# Side-chain chemistry of a minibinder against a Phakopsora pachyrhizi protein

The site on this expressed protein from Phakopsora pachyrhizi posed a mixed chemical problem. A binder had to cover the target's strand residues V61, T63, L65 and Y127, and L132 in a loop, while accommodating the charges of E78, K125 and E133. All structures and binding outcomes here were predicted by computer, and none was measured.

Target sequence: MKYEISFIQQPRCGIAACESIYGPSLKGALPIVPCPVVNVIFKSDDSKRIEVDEEKAQSLVCTVLLHSCDTNGSRLEEANHLSAMFSPSSHCILDDRTNPLDSLCCFPFGSIMVRRVGTYRLEVKLYRLSDLETIMASTISEPFIITEQDQFPLHGVEISTPLSLRLKTEHGVDIWLPANRRK

Starting binder: SKTEEELLREVGKIVKENLKEVLGVDFEVEDIMDVLNKYDMIEMVYNENGEPKKYLSVKELAIIYVYLKEYLS

Co-folded model of the target and the binder:
């Protein structure tokens, strides 16, 4: 059994927890948005894509590491600026509508906070519970920006993506989404 | 009442015992405390009452273990 992982929803931005004008309170900070989502593709030993196996999916875990980088995404150093709410969701969401190969097995990282302003990438590594010594697959996100509150690109980033809404409303995944405009 | 450090140390001792019993690995309590702090694993290691979990699941221990290995490498 082989696995491949990739971001099917890239992190784009967030508001630094330590840069909140309200102090250390998380109310003024935003997690990484949209929720980063890593998809898992199951492959046979001859590298053919196969159907998602829920029992095997439940035996997968992953880590996420934050790396600082320049504005072009070069130079990766591990950063220890994560604050709160790492969601260790090893979550496989099966879509049994029409095509079993269209089922989604993913890890949604719904509440990652970053303490400091900067440019970062997320590195995700996949392991099997039966063999924690072997990295089965790894992937790295595109660069994203953590800003001060007044520099957050409010209108330039889609936060309530179709995937985020589906995961939250249909599958109960804990994902931060902005309030409805209806008040 | 316990300080945050005293509580973290209590959790570190519990995690050490669980890692040894379930995964057969042994790490220093101080390294475990460092990893729990660095990666902010508080929700994973406390129950809904705010008390340290007495037992962690295999998956929770596996997550802590792989982060420990990365931290110490």

The starting binder met the site mainly through helix 4, with further contacts from helix 2 and the following loop. Each variant was built on and compared with the template, meaning the best design up to that point. Substitutions always refer to the binder.

## 1. Y39R/V66R

Predicted affinity after Y39R/V66R stood far below the template's. Y39 in helix 2 had rested on target L65 and hydrogen-bonded to E78, while V66 in helix 4 had covered target T63, Y127 and L132. The variant could not be placed reliably. Burying charge on these largely nonpolar surfaces was a plausible cost.

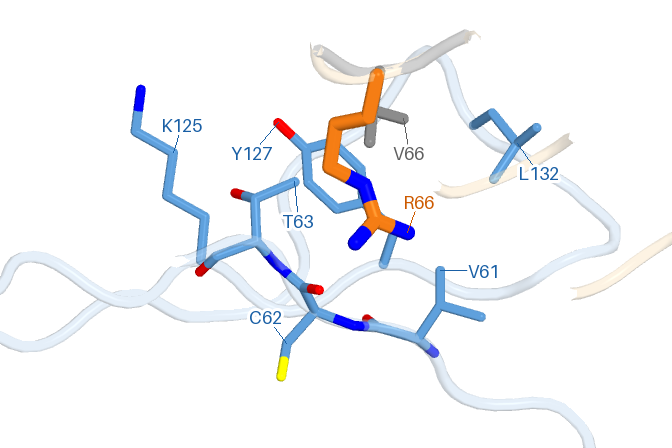
V66R laid onto the template's pose near target T63, Y127 and L132, with the old side chain gray, the new one orange and target residues blue. The close-ups each come from a single predicted structure, whose polar contacts are dashed; the description keeps to bonds found in a majority of the models.

## 2. K38Y/Y39Q/K59M/E70R

Variant K38Y/Y39Q/K59M/E70R had much lower computed affinity than the template. Y38 gave up a salt bridge to target E78, and Q39 lost the packing on target L65, although M59 in helix 4 reached target L129. R70 paired with target E78 but faced the positive K125, formerly E70's partner. No single substitution could be blamed.

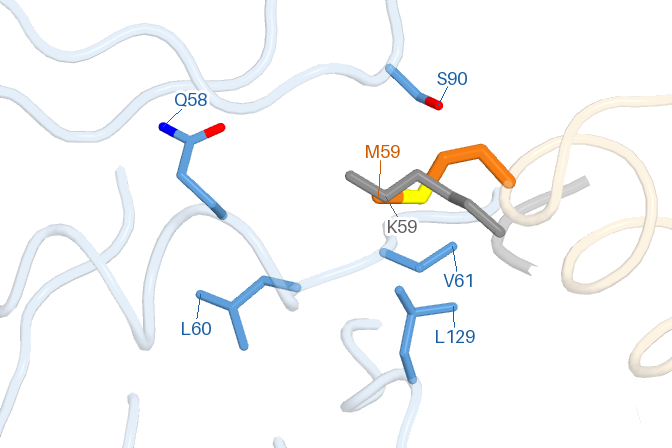
K59M beside target Q58, V61 and L129.

## 3. Y39T/A62E/Y65R/Y67R

With Y39T/A62E/Y65R/Y67R in place, modelled binding fell steeply. In the template's helix 4, A62 and Y65 had lain against target L132, and Y67 had covered target T63 and L65 while hydrogen-bonding to the V64 backbone. No dependable pose emerged, perhaps because three tyrosines were removed and three charges added to the packing face.

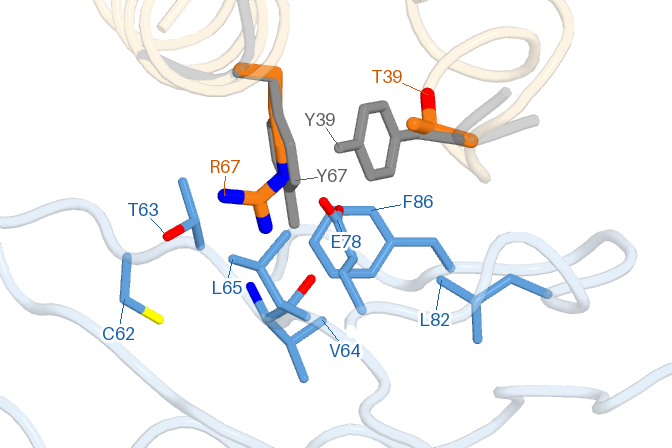
Y67R and Y39T laid onto the template's pose near target T63, V64, L65 and E78.

## 4. K38Y/Y39F/E43M/K59H

Engineering in K38Y/Y39F/E43M/K59H gave the target a partner predicted to be tighter. H59 kept lysine's contacts with target V61 and the Q58 backbone and added S90, H91 and L129, suggesting that a ring filled this spot better. F39 retained target L65, Y38 retained target N80, and M43 made no lasting contact. Polar bonds to target E78 were lost, but binder D40 gained a salt bridge to target R115. This variant became the template.

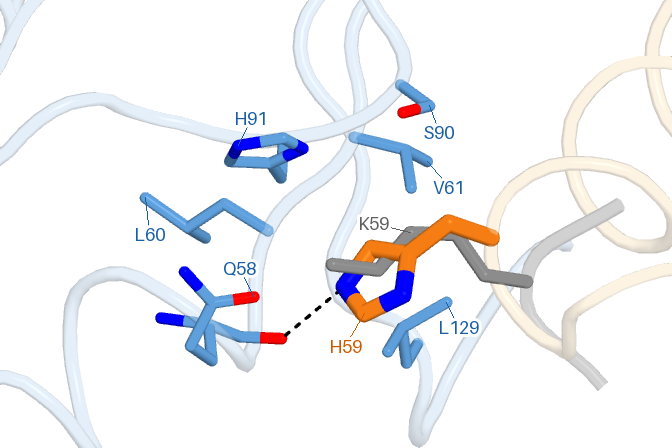
K59H among target Q58, V61, S90, H91 and L129.

## 5. D40Q/A62L/V66F/Y67S

D40Q/A62L/V66F/Y67S was predicted to make binding much weaker. It removed the charge paired with target R115 and the tyrosine bonded to the target V64 backbone, and it enlarged two side chains facing target L132. Crowding was possible, but the complex was too uncertain to show it.

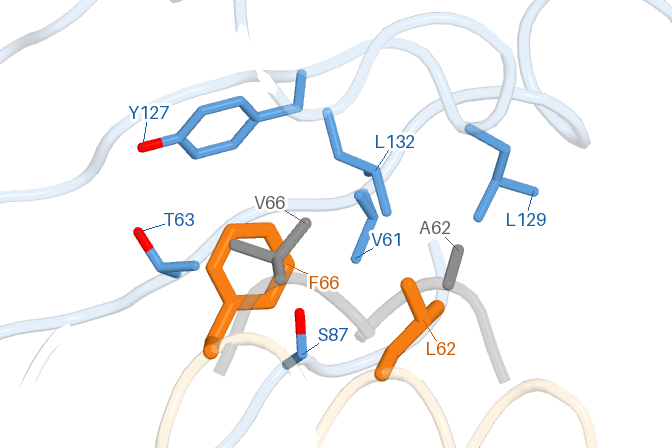
V66F and A62L with target V61, T63, Y127 and L132.

## 6. L23A/D40F/Y65R/K69M

Once L23A/D40F/Y65R/K69M was made, the binder was expected to grip more loosely than the template. R65 and M69 touched target L132, but their predecessors' hydrogen bond and salt bridge to target E133 were gone. F40 traded a salt bridge for packing on target S83, M85 and R115, and A23 lost only a marginal contact. The new packing apparently did not repay the lost polar bonds.

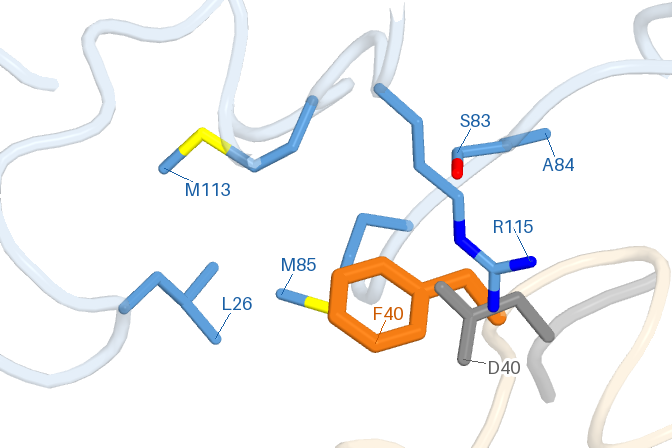
D40F near target S83, M85 and R115.

## 7. D40G/E70F

Computed affinity after D40G/E70F stood above the template's. G40 exchanged the salt bridge to target R115 for a backbone-to-backbone hydrogen bond with target M85, possibly because glycine let the loop approach more closely. F70 gave up the salt bridge to target K125 and lay against L65 and E78. Either could have supplied the gain, and both were carried forward.

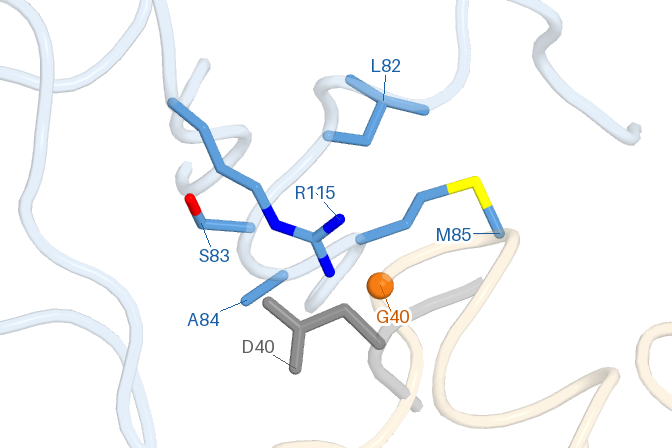
D40G near target A84, M85 and R115.

## 8. F39Y/M41L/V66I/F70R

Variant F39Y/M41L/V66I/F70R had higher predicted affinity than the template. L41 in helix 3 settled on target F86, whereas methionine had only grazed M85. I66 kept valine's contacts with target T63, Y127 and L132, perhaps filling the space better with its extra carbon. Y39 touched target N80 as well as L65. R70 stayed on target L65 despite the like charge of nearby K125. All four entered the template.

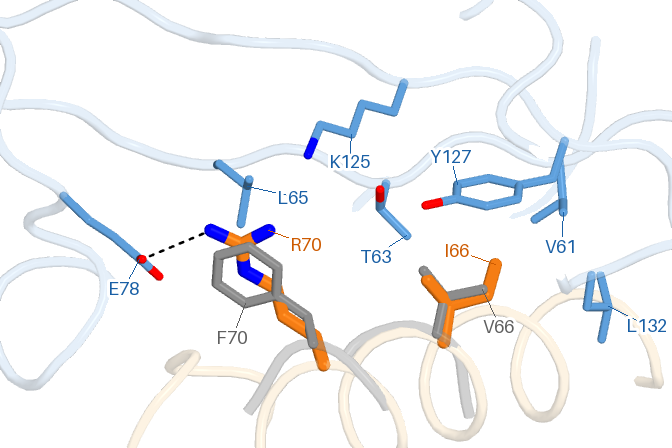
V66I and F70R with target T63, L65, K125, Y127 and L132.

## 9. N18Q/V58K

With N18Q/V58K in place, modelled binding stayed about level. Position 18 in helix 1 had no persistent target contact, and position 58 in helix 4 only brushed target L129 with either side chain. The G40 backbone bond, made to target F86 in this template, disappeared without evident cost. The template was kept.

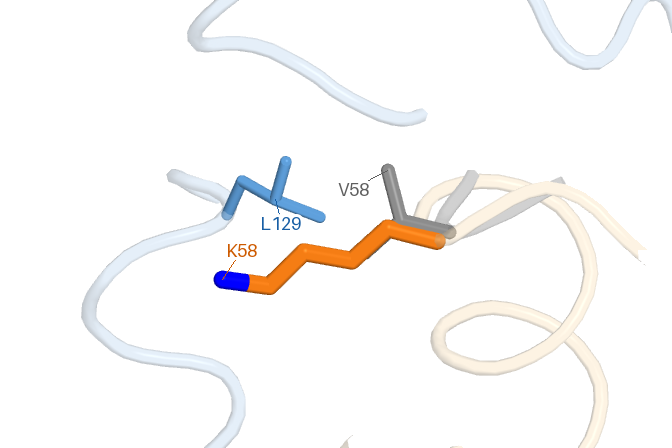
V58K beside target L129.

## 10. M43W/H59R/I63T/I66L

Introducing M43W/H59R/I63T/I66L made the binder a looser partner in the prediction. R59 added hydrogen bonds to target Q58 and L60 but left L129, and the smaller binder T63 lost isoleucine's packing on target V61 and P88. W43 shifted from target M85 to F86, which binder L41 no longer touched, while L66 kept the same partners. Lost nonpolar packing may have outweighed the added hydrogen bonds.

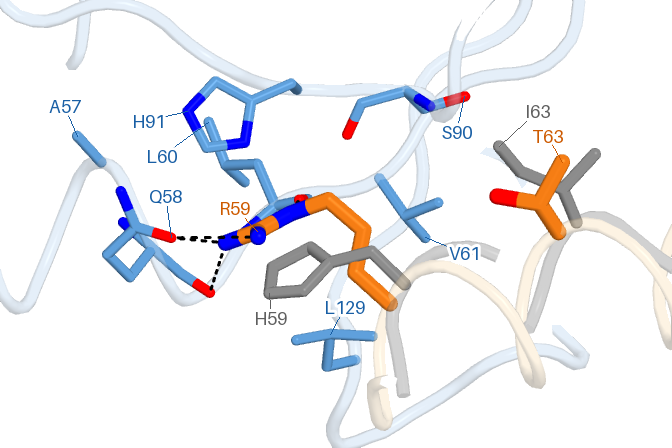
H59R and I63T near target Q58, L60, V61 and L129.

## 11. K54L/V58K

K54L/V58K was predicted to make little difference to binding. Loop position 54 had no stable target contact before or after, and K58 again merely skimmed target L129. Both probably lay too far toward the edge to matter, and neither was kept.

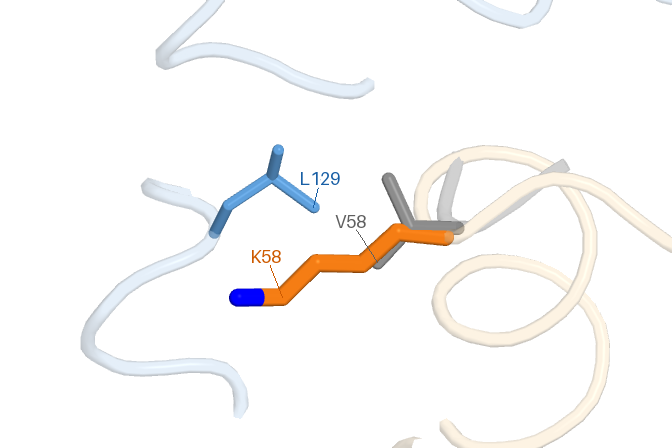
V58K and the neighbouring target L129.

## 12. M43Q/Y46D/E60A/A62L

Once M43Q/Y46D/E60A/A62L was made, the expected grip was far looser than the template's. Q43 lost methionine's packing on target M85, while D46 and A60 dropped faint contacts with target Y22 and S90, respectively. L62 reached target L129 as well as L132, but binder Y65 lost its hydrogen bond to target E133. The bulkier leucine may have displaced helix 4.

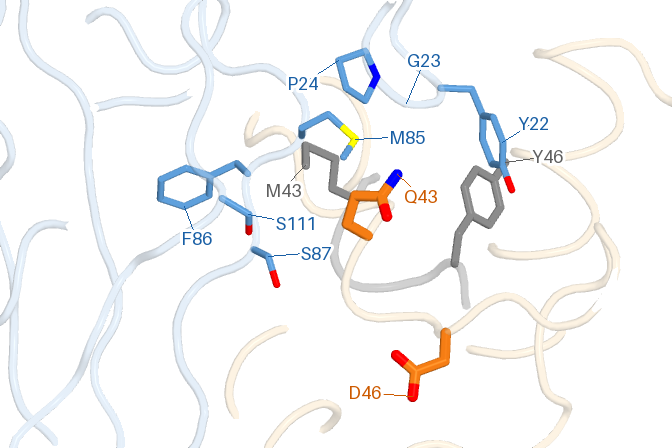
M43Q and Y46D near target Y22, M85 and S87.

## 13. E4K/L7V/Y46W/I63E

Predicted affinity after E4K/L7V/Y46W/I63E stood roughly level with the template's. E63 left target P88 but stayed on V61 and hydrogen-bonded to S89, which may have made its charge tolerable. K4 in helix 1 lost target Y22 and approached the like-charged R115, while V7 and W46 made no regular contact. Packing was both gained and lost elsewhere, and the template remained unchanged.

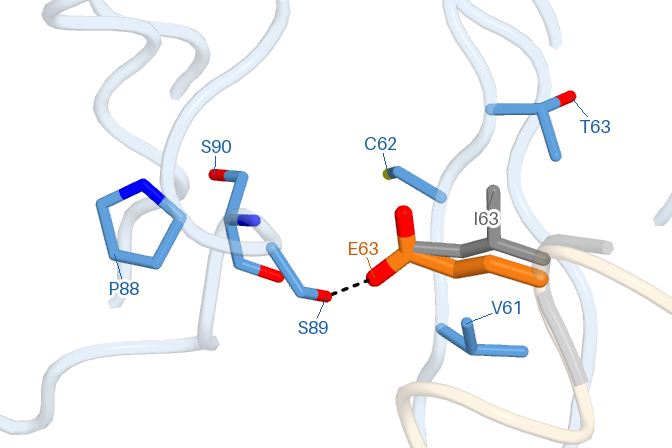
I63E beside target V61, P88 and S89.

## 14. Y39F/Y46K/A62L/Y65L

Variant Y39F/Y46K/A62L/Y65L had far lower computed affinity than the template. F39 and K46 preserved the earlier contacts, pointing toward helix 4 as the likelier cause. There, binder L65 could not hydrogen-bond to target E133 and scarcely reached L132, while L62 again extended to target L129. Binder G40 and H59 also lost their bonds to the target backbone.

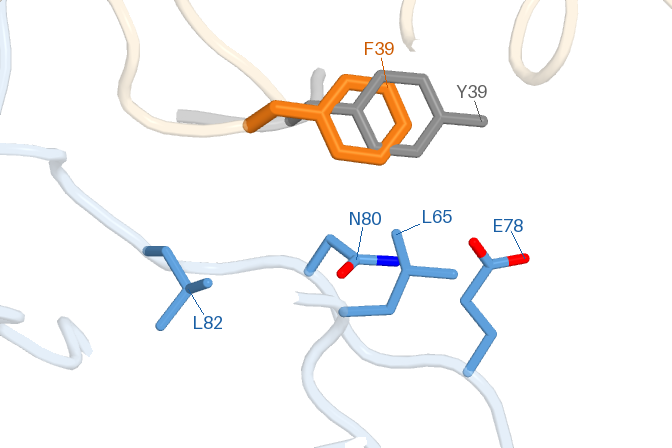
Y39F near target L65, E78 and N80.

## 15. L7F/G40I/V58W/I66T

With L7F/G40I/V58W/I66T in place, modelled binding fell sharply. I40 spread over target H81, L82, S83 and R115, and its backbone bond moved from target F86 to A84. The more polar T66 lost target T63, and binder I42 and I63 came away from target Y22 and V61, respectively. W58 gained packing on target L129, and F7 stayed out of contact. A shifted loop, poorer filling at position 66, or both could have explained the drop.

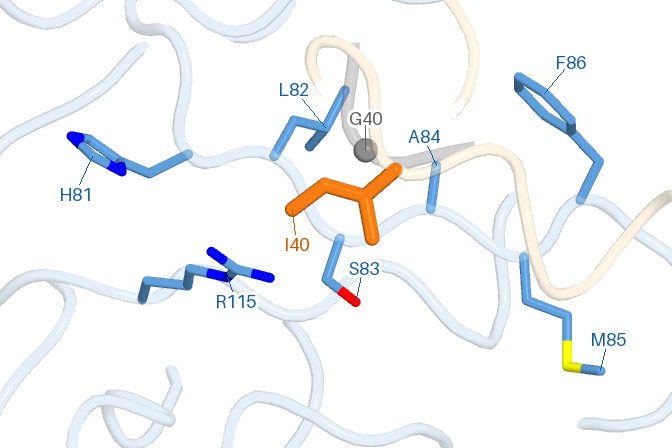
G40I among target H81, S83, A84, F86 and R115.

## The final design

Variant 8 was the best overall, with predicted binding far stronger than that of the starting binder. Its net substitutions were K38Y/D40G/M41L/E43M/K59H/V66I/E70R, position 39 having returned to tyrosine, and its interface was modelled with confidence.

Final sequence: SKTEEELLREVGKIVKENLKEVLGVDFEVEDIMDVLNYYGLIMMVYNENGEPKKYLSVHELAIIYIYLKRYLS

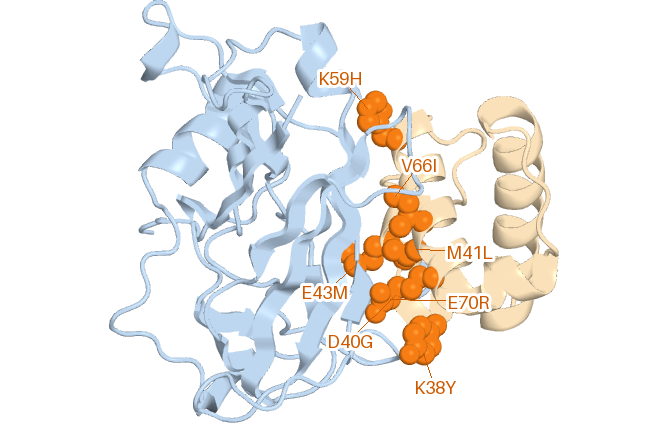
The final complex, with the target pale blue, the binder pale orange and side chains that differ from the start as orange spheres.

## What this target wants from a binder

Because substitutions came in groups, preferences at single positions are inferences. Along helix 4, the predictions favored histidine at 59 among target Q58, H91 and L129, a small alanine at 62, and an aliphatic residue such as isoleucine at 66 over target T63, Y127 and L132. They also favored tyrosines at 65 and 67, which combined packing with hydrogen bonds to target E133 and the V64 backbone. Isoleucine suited 63, although glutamate was tolerated in one combination.

Outside that helix, the favored designs had an aromatic ring at 39 on target L65, glycine at 40 for backbone pairing, and nonpolar residues at 41 and 43 against target F86 and M85. Salt bridges from 38, 40 and 70 appeared dispensable.

The predictions argued against leucine at 62, charged, polar or aromatic residues at 66, bulky residues at 40, and removing the rings at 39, 65 or 67.